The target, from mouse RNA-binding protein 12B-A (Rbm12b1): FYVHLKNLSLNTNKRDLRNLFRDTDLTNDQIKFVYKDERRTRYAFVMFKNQKDYNTALGLHKTVLQYRPVLIDPVSR

The starting binder, an antibody Fv: VH: QVQLVQSGAEVKKPGASVKVSCKGSGYTFTDYYMHWVRQAPGQRLEWIGEINPYSGDTKYNQKFKGRVTLTVDISASTAYMELSSLRSEDTAVYYCARDEGYYDAFDIWGQGTLVTVSS VL: DVVMTQSPLSLPVTPGEPASISCRSSQSLVYSEGYTYLYWYLQKPGQSPQLLIYKVSNRDSGVPDRFSGSGSGTDFTLKISRVEAEDVGVYYCMQGTHWPYTFGQGTKVEIK

This is the structural model for those sequences.
């Protein structure tokens, strides 16, 4: 179960995402920030181990994190 | 209101250096890459380089590497571009531009700083 | 460096008529994830550039819908369906797929 996070602050770290998703069972190895030519982007992928946590995460779409609404989209595959 | 305000016009002699400032306001300064772009009279826009204001990491167009230095003062929300060993062909308007980062687009531009290099 | 070539370089237009600007890149602008980093900027007389179109076809906030972008790979087009007097200025395409970022020569749109 994967979601695509968009519009993240360049300052966002994995601890910030664990706090955003604090109602799920999320560990650092489930979070992958996206880079373009070694340059940090505003994208990340997060894997959830079950449907409940995945649905909880999708429900946080547009939650403000570090002054930016985080876009959370489902990913097939 | 988001804006970028640059320092005033400069007149320099060949071989001198110039340092242009760009103060950001109305947004979280460290959250956006800052780019520098120039436009010589009658010429196309030319990308100079970028800086991550949070980390200080820089990337330069190889055309300018060795002559340009990008820095920031986080406490003043200000980016700087210093260009050394000035030549007459460096006469241009120099812009700072904020990288929106989500679309990799330059969404906010400074007003421009005219740098004139003449003997 | 990727060369961006615009056509035409000068485009006199009659208000209310359509306009079309071509931009061609010397390399494909498709990045490894399928995104295409092609942008359009407008520099009105005496002003800094302003963003019109990002990633080929997406209008920036506040850009009128008479502006549309299209294209793929190496060939891109900006269209203005009905030119207005406020649309005068120099239009630039830019690519962001390859380092360094590069701009086209510009297309000067003016009222004839």
């Amino acid at each position: 179960f994967y979601v695509h996070l968009k519009n993240l602050s360049l300052n966002t770290n994995k601890r910030d995402l664990r706090n955003l998703f604090r109602d799920t069972d999320l560990t650092n190895d489930q979070i992958k920030f996206v880079y373009k030519d070694e340059r940090r982007t505003r994208y990340a992928f997060v894997m959830f181990k079950n449907q409940k946590d995945y649905n909880t995460a999708l429900g946080l779409h547009k939650t403000v994190l570090q002054y930016r609404p985080v876009l959370i989209d489902p990913v097939s595959r | 209101q988001v804006q970028l305000v640059q320092s005033g016009a400069e007149v320099k002699k060949p071989g001198a250096s110039v340092k242009v400032s760009c103060k950001g306001s109305g947004y979280t300064f460290t959250d956006y890459y800052m780019h520098w772009v120039r436009q010589a009279p009658g010429q196309r826009l030319e990308w100079i380089g970028e800086i991550n204001p949070y980390s200080g990491d820089t990337k330069y167009n190889q055309k300018f590497k060795g002559r340009v230095t990008l820095t920031v003062d986080i406490s003043a929300s200000t980016a700087y571009m210093e260009l050394s060993s000035l030549r007459s062909e460096d006469t241009a308007v120099y812009y700072c531009a904020r990288d929106e980062g989500y679309y990799d687009a330059f969404d906010i531009w400074g007003q421009g700083t005219l740098v004139t290099v003449s003997s | 460096d990727v060369v961006m070539t615009q056509s035409p370089l000068s485009l006199p237009v009659t208000p209310g008529e359509p306009a079309s600007i071509s931009c061609r890149s010397s390399q494909s602008l498709v990045y490894s994830e399928g995104y295409t980093y092609l942008y359009w900027y407008l520099q009105k007389p005496g002003q800094s550039p302003q963003l019109l179109i990002y990633k080929v076809s997406n209008r920036d906030s506040g850009v009128p819908d008479r502006f549309s972008g299209s294209g793929s790979g190496t060939d891109f087009t900006l269209k203005i369906s009905r030119v207005e007097a406020e649309d005068v200025g120099v239009y630039y395409c830019m690519q962001g797929t390859h380092w360094p970022y590069t701009f086209g020569q510009g297309t000067k749109v003016e009222i004839k």

The site combines strand residues K6, Y43, R68 and L71 of the target with its loop residues N7, S9, L10, N11, K36, D37, E38, R39, R40, R42 and Y67. Binder residues are labelled VH or VL, and numbering runs sequentially along each chain instead of following an antibody scheme. Every structure and outcome here is a model's prediction, untested in the lab.

Each design is made from, and compared with, the best one so far: the working design. At first that is the starting Fv, which cannot be placed on the target with any confidence.

VL Y39→S, in CDR-L1, is predicted to be slightly beneficial. The serine makes no lasting contact with the target, and without a reliable starting pose we cannot say what the tyrosine was doing. A smaller side chain may let nearby loops settle differently, but the contacts do not explain the gain. The replacement enters the working design.

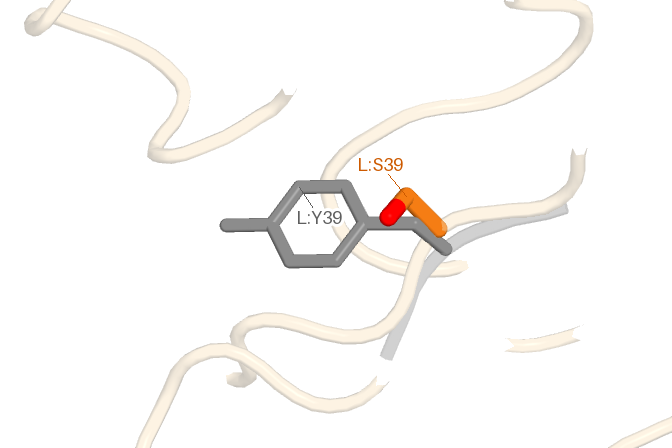
VL Y39→S, with the old side chain in gray and the new in orange; target residues, blue in these close-ups, are too distant to appear here. These views use one predicted model apiece and draw its polar contacts as dashes; a bond that most other predictions lack is treated as absent in the text.

In CDR-H1, VH T28→I is predicted to be neutral. The threonine has no steady partner, whereas the more hydrophobic isoleucine rests against target Y67. An added contact need not make a better design, and the threonine stays.

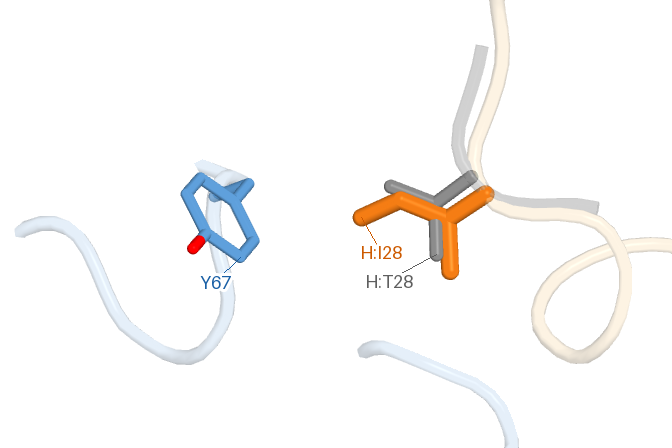
VH T28→I beside target Y67.

VH D31→I, in the same loop, is predicted to diminish binding. The aspartate forms salt bridges with target R42 and R68, sits against S9, and hydrogen-bonds to S9 and the backbone of L10, while its own backbone bonds to R42. Isoleucine offers neither charge nor side-chain hydrogen bonds, which probably explains why the pose becomes uncertain. The aspartate is kept.

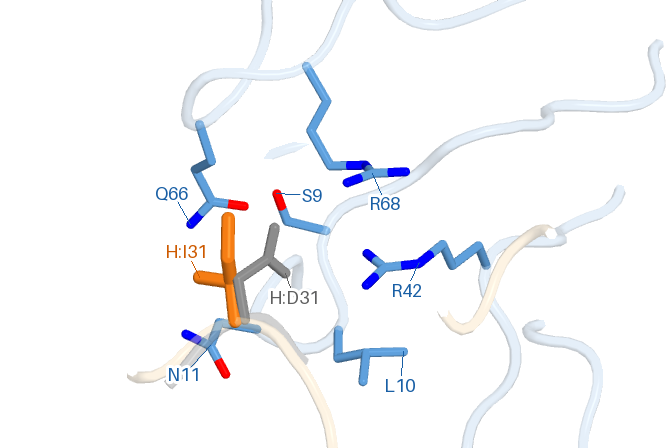
VH D31→I among target S9, L10, N11, R42 and R68.

Pairing VH Y102→W with VH Y103→G in CDR-H3 is predicted to be deleterious. VH Y102 lies against target K6, N7 and Y43, with a backbone hydrogen bond to Y43, while VH Y103 has no regular contact. After the change there is no dependable pose. Glycine could loosen the loop, or the larger ring could fit poorly in this setting; the design cannot separate the two, and neither is adopted.

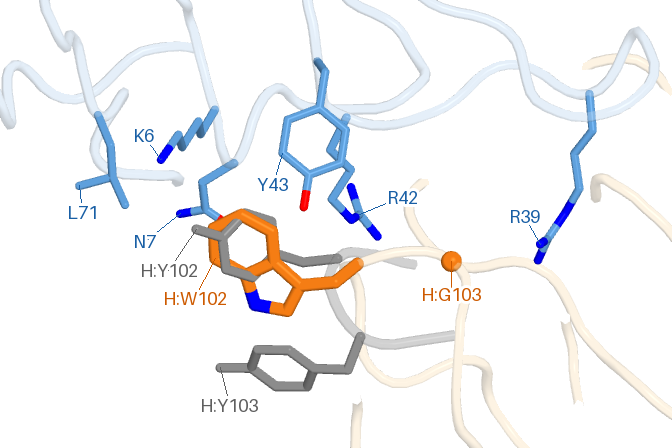
VH Y102→W and Y103→G with target K6, N7, R39, R42, Y43 and L71.

Back in CDR-L1, VL Y35→N is predicted to boost binding slightly. The tyrosine leans on target Y43, and the shorter asparagine gives that up. Elsewhere, VH D104 comes to rest against target K36, so a small shift of the interface may make up for the lost ring. This becomes the working design.

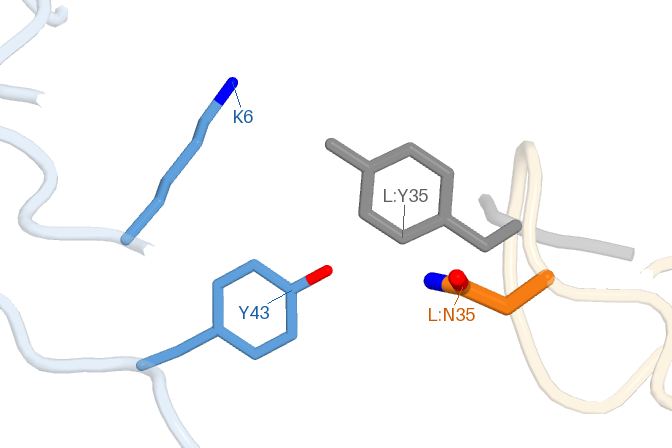
VL Y35→N near target K6 and Y43.

VH Y103→S together with the reversal VL N35→Y is predicted to be neutral. Neither tyrosine nor serine at VH 103 engages the target consistently. The restored VL tyrosine meets target H4 and Y43, and VL K55 gains a hydrogen bond to Y43, but VH T30 loses its bond to target N11. The gains and losses appear to cancel, and the working design stands.

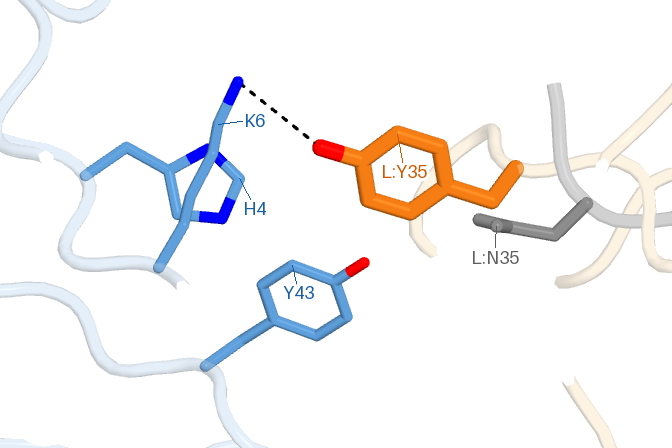
VL N35→Y with target H4, K6 and Y43.

VH D104→N, again with VL N35→Y, is predicted to be strongly deleterious. In the working design this CDR-H3 aspartate touches target K36 and forms salt bridges with K36 and R39. Asparagine keeps nearly the same shape without the charge, and the complex no longer has a trustworthy pose. Since the choice at VL 35 makes only a slight difference by itself, the lost charge is the likely cause.

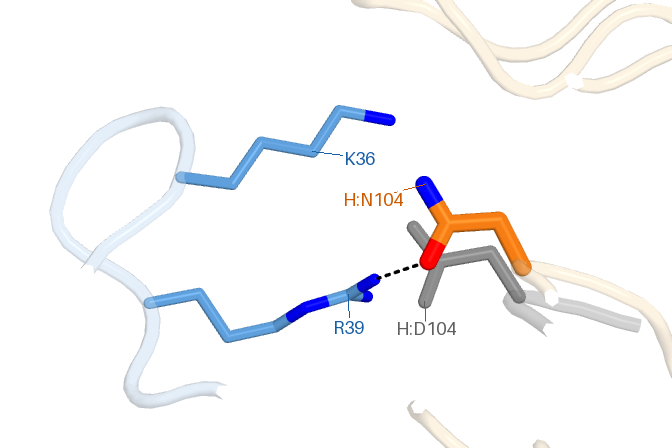
VH D104→N facing target K36 and R39.

Combining VH Y103→F with VL N35→Y is predicted to leave binding about unchanged. Phenylalanine, like the tyrosine before it, finds no steady partner. VL Y35 only grazes target H4, K6 and Y43, and VH D104 loses its close packing against target K36. VH 103 seems to tolerate either a ring or a small polar group, and nothing is carried forward.

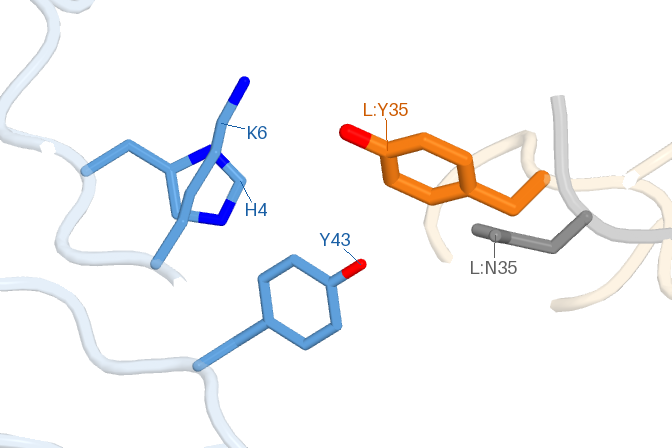
VL N35→Y alongside target H4, K6 and Y43.

VH D104→Y with VL N35→Y is predicted to diminish binding sharply. A bulky, neutral ring takes the place of the carboxylate that pairs with target K36 and R39, and the binder's position becomes unreliable. Aromatic rings can sit well against lysine and arginine, but here that appears to be no substitute for salt bridges.

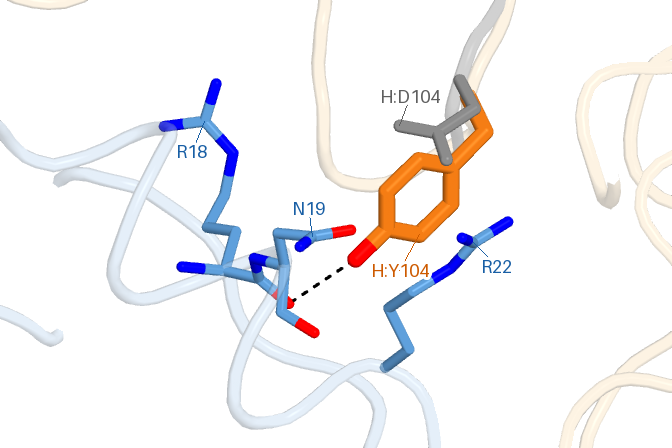
VH D104→Y, with the old binder laid onto the new pose, near target R18, N19 and R22.

VH D104→H plus VL N35→Y is also predicted to be strongly deleterious, and again no convincing pose emerges. Histidine can form hydrogen bonds but offers target K36 and R39 no negative charge. Asparagine, tyrosine and histidine differ in size yet share that lack, which points to charge as the thing this position needs. VH D104 stays.

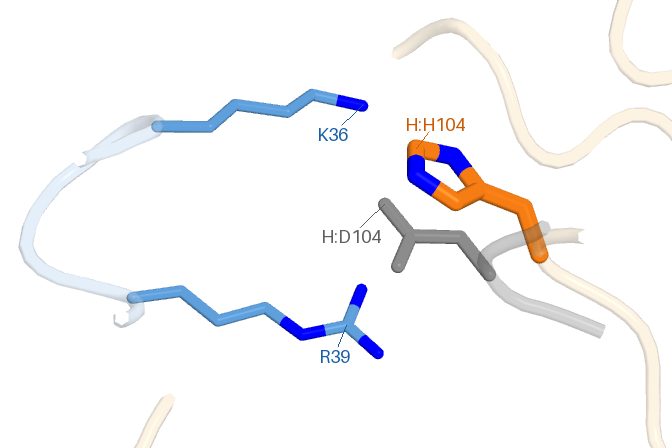
VH D104→H with target K36 and R39.

The next design combines VH Y54→S and VH D57→Y in CDR-H2 with VH Y102→W and VL N35→Y, and is predicted to boost binding. At VH 57, an aspartate with no steady contact becomes a ring lying against target E38 and R39, which adds packing and may remove repulsion from E38. VH W102 keeps the tyrosine's contacts with target K6 and N7 and trades R42 and Y43 for the hydrophobic L71.

There are costs as well. VH S54 only brushes target L10 and N11, where the tyrosine sat firmly on N11, and VL Y35 scarcely reaches target Y43. VH D104 and VL Y37 lose their packing against target K36, and VL Y31 its hydrogen bond to the backbone of target D37. The new aromatic contacts plausibly outweigh these losses, though no single replacement can be credited. All four enter the working design, returning VL 35 to its original tyrosine.

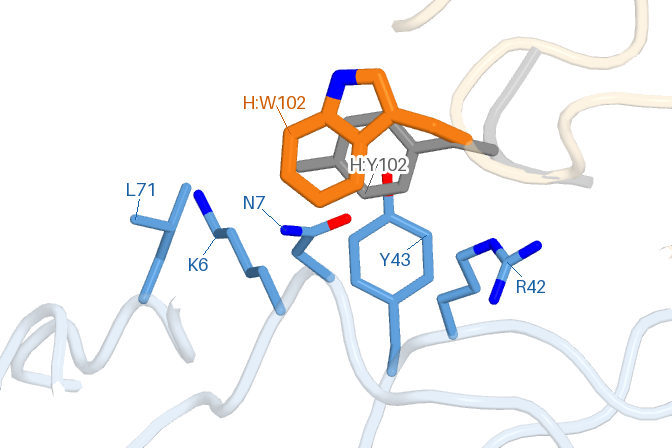
VH Y102→W among target K6, N7, R42, Y43 and L71.

VH S55→D, in CDR-H2, is predicted to be neutral. The serine has no lasting contact, and the aspartate just skims target R40. Meanwhile the salt bridge from VH D104 to target R39 disappears, as do the hydrogen bonds from VH Y32 to target R68 and from the VL G96 backbone to target K36. Merely putting an acid near an arginine seems not to be enough, and the serine remains.

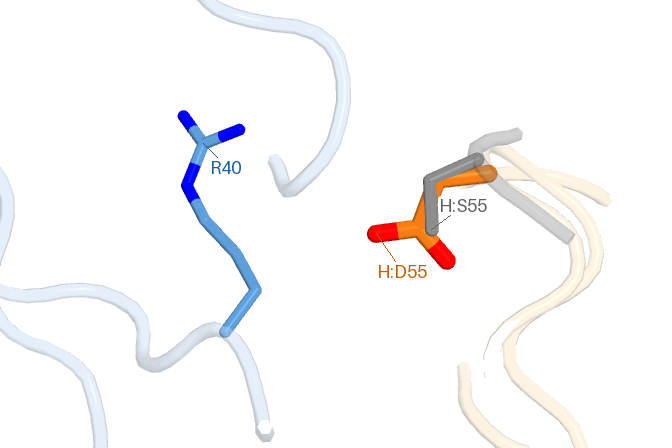
VH S55→D next to target R40.

Taken together, VH Y57→W, VH W102→Y and VL D60→F are predicted to make little difference to binding. Tryptophan at VH 57 covers target E38 and R39 just as tyrosine does, while the smaller ring at VH 102 leaves target K6, N7 and L71 for Y43. VL 60, in CDR-L2, has no steady contact either way. VL Y31, Y37 and W99 gain contacts around target K36 and D37, and VH E50 stops packing against target R39. Opposing effects could be hidden in this mix, which is not kept.

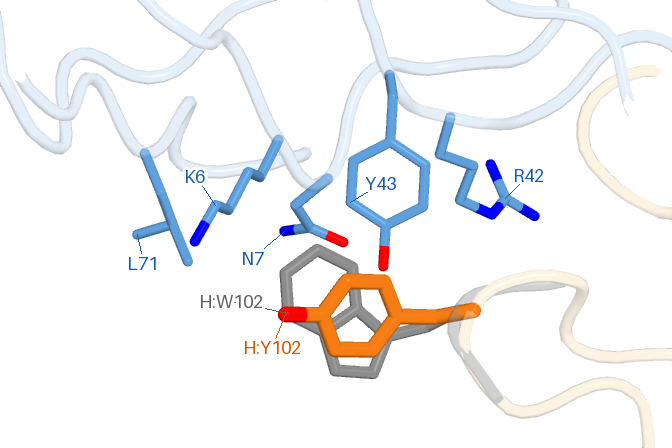
VH W102→Y with target K6, N7, R42, Y43 and L71.

A design with VH D31→E, VL Y31→D and VL E33→V is predicted to be deleterious. The VH glutamate hydrogen-bonds to target S9 and N11 and keeps the backbone bond to R42, but lacks the aspartate's salt bridges to R42 and R68 and its bond to L10. The charge is the same, so the extra length may misplace it. In CDR-L1, VL D31 loses the tyrosine's contact with target K36, and VL V33 is as marginal as its predecessor, grazing target H4 and now F45. Other contacts rearrange too, including the loss of hydrogen bonds from VH T30 and Y32, so the cause cannot be pinned to one position.

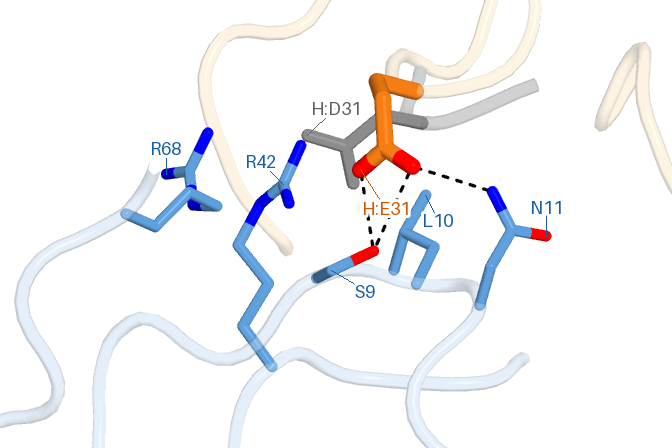
VH D31→E among target S9, L10, N11, R42 and R68.

VH K59→R, VH W102→Y and VL G34→D are jointly predicted to diminish binding. Of the old residues only VH W102 holds on to the target, at K6, N7 and L71, and the new design has no reliable pose to inspect. Tyrosine at VH 102 is compatible with a defined pose in other designs, so the other replacements may contribute, perhaps by removing a glycine that helps CDR-L1 turn. The contacts leave this open.

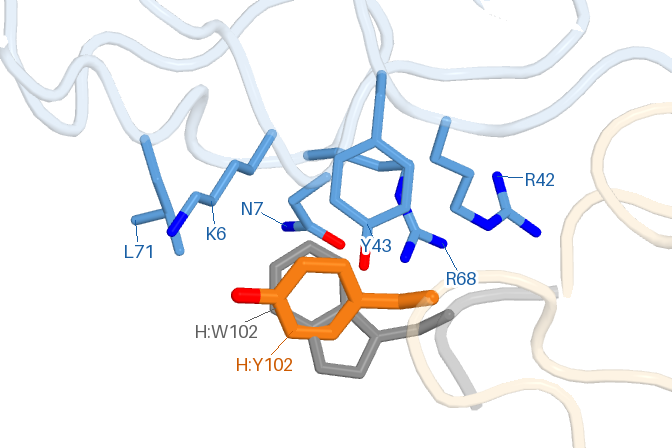
VH W102→Y near target K6, N7, R42, Y43, R68 and L71.

VH Y57→W with VL W99→Y, in CDR-L3, is predicted to be beneficial. Both positions border target R39. The VH tryptophan lies against target E38 and R39, offering their long side chains a broader face, while the VL tyrosine only lightly meets D37 and R39 where tryptophan pressed on R39. VL Y37 regains its packing against target K36, and VH E50 loses its own against R39. Moving bulk from one chain to the other may suit this target loop, but neither replacement is tested alone. Both join the working design.

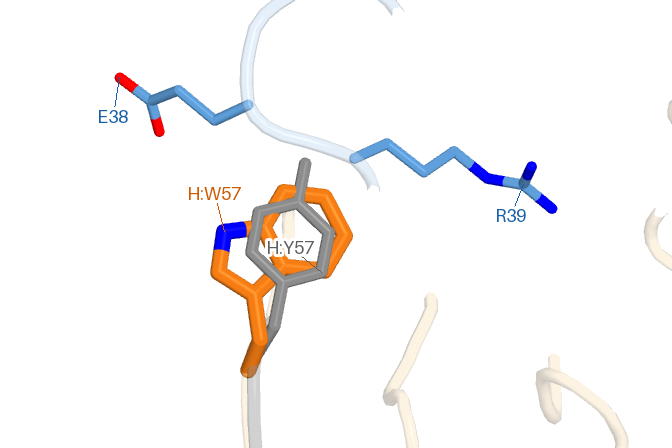
VH Y57→W against target E38 and R39.

Making VH W57→Y, VH W102→Y and VL E33→D at once is predicted to diminish binding. VH Y57 still reaches target E38 and R39, and neither acid at VL 33 has a regular partner. The clearest change is at VH 102, where tryptophan spans target K6, N7, Y43 and L71, but tyrosine touches N7 and R42 and bonds to the N7 backbone. A new hydrogen bond from VH S54 to the target L10 backbone apparently does not compensate. The smaller aromatic surfaces are a plausible cause, and both tryptophans stay.

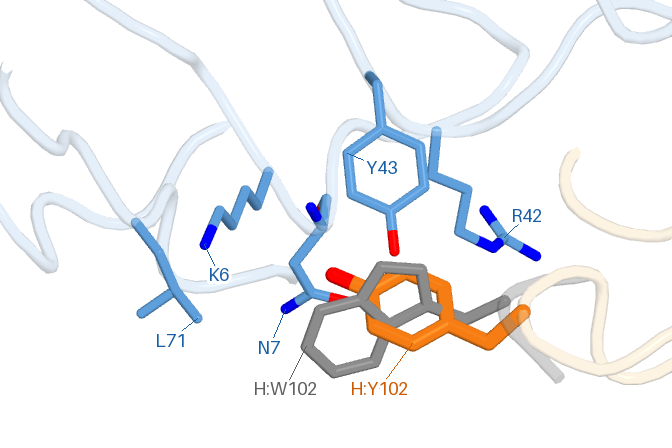
VH W102→Y beside target K6, N7, R42, Y43 and L71.

On its own, VH D31→W is predicted to be strongly deleterious. A large, uncharged ring replaces the small acid that links target S9, L10, R42 and R68, and the binder can no longer be placed with confidence. The penalty is greater than with isoleucine in an earlier working design, which suggests crowding on top of the lost polar interactions.

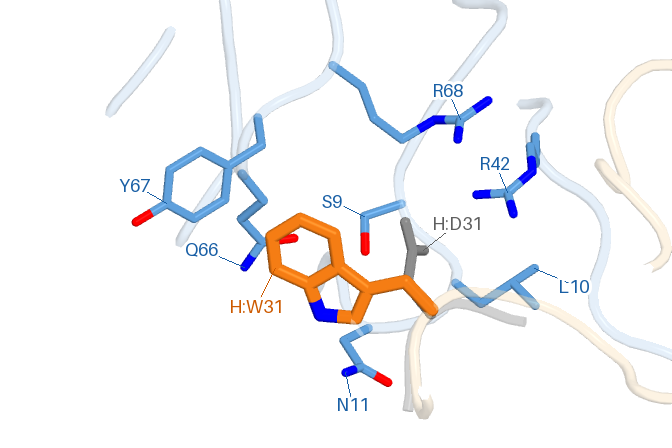
VH D31→W among target S9, L10, N11, R42, Y67 and R68.

VH W57→Y, VH E100→Q and VL Y35→N, as a set, are predicted to be deleterious. VH 57 keeps its contacts with target E38 and R39, and VL 35 stays at the fringe of target Y43. In CDR-H3, the backbone hydrogen bond from VH E100 to target R42 gives way to a glancing contact from glutamine, and VH Y32 loses its bond to target R68. VL Y99 now rests on target D37 and VL Y101 bonds to target K36 and R39, seemingly without making up the difference. Which replacement matters most is unresolved, and none is kept.

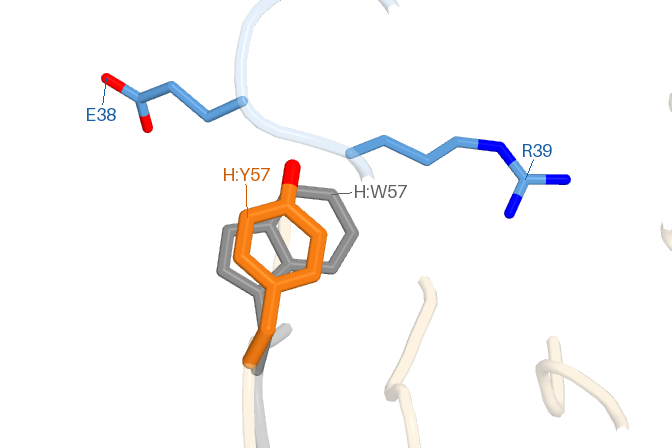
VH W57→Y with target E38 and R39.

The best design overall carries VH Y54→S, D57→W and Y102→W, with VL Y39→S and W99→Y. Together these are predicted to boost binding greatly over the start, although confidence in the modelled interface is only moderate.

Its sequence: VH: QVQLVQSGAEVKKPGASVKVSCKGSGYTFTDYYMHWVRQAPGQRLEWIGEINPSSGWTKYNQKFKGRVTLTVDISASTAYMELSSLRSEDTAVYYCARDEGWYDAFDIWGQGTLVTVSS VL: DVVMTQSPLSLPVTPGEPASISCRSSQSLVYSEGYTYLSWYLQKPGQSPQLLIYKVSNRDSGVPDRFSGSGSGTDFTLKISRVEAEDVGVYYCMQGTHYPYTFGQGTKVEIK

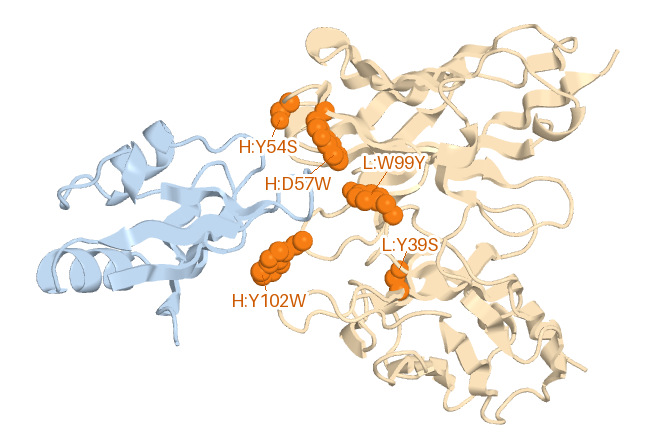
The whole final complex, with the target in pale blue, the binder in pale orange and the side chains that differ from the start as orange spheres.

Against this target, the predictions most clearly favor short acids placed precisely against basic residues. VH D31 pairs with target R42 and R68 while bonding to S9 and L10, and VH D104 pairs with target K36 and R39. VH E50 and D99 add salt bridges to R39, and VH T30, VH Y32 and the backbones of VH E100 and VL G96 supply hydrogen bonds to target N11, R68, R42 and K36, respectively.

Around that polar core they favor broad aromatic faces: tryptophan at VH 57 over target E38 and R39, and at VH 102 across target K6, N7, Y43 and L71, though both preferences rest on combined replacements. Tyrosines complete the surface, with VH Y33 on target L10 and R39, and VL Y31 and Y37 on target K36. A small serine at VL 39 is slightly preferred despite making no steady contact.

The main thing the predictions advise against is a neutral or bulky side chain at VH 31 or VH 104, and even the longer glutamate is doubtful at VH 31. Adding or removing loop glycines also deserves caution, on weaker evidence, while extra contacts at the rim, as at VH 28 and VH 55, bring no predicted gain.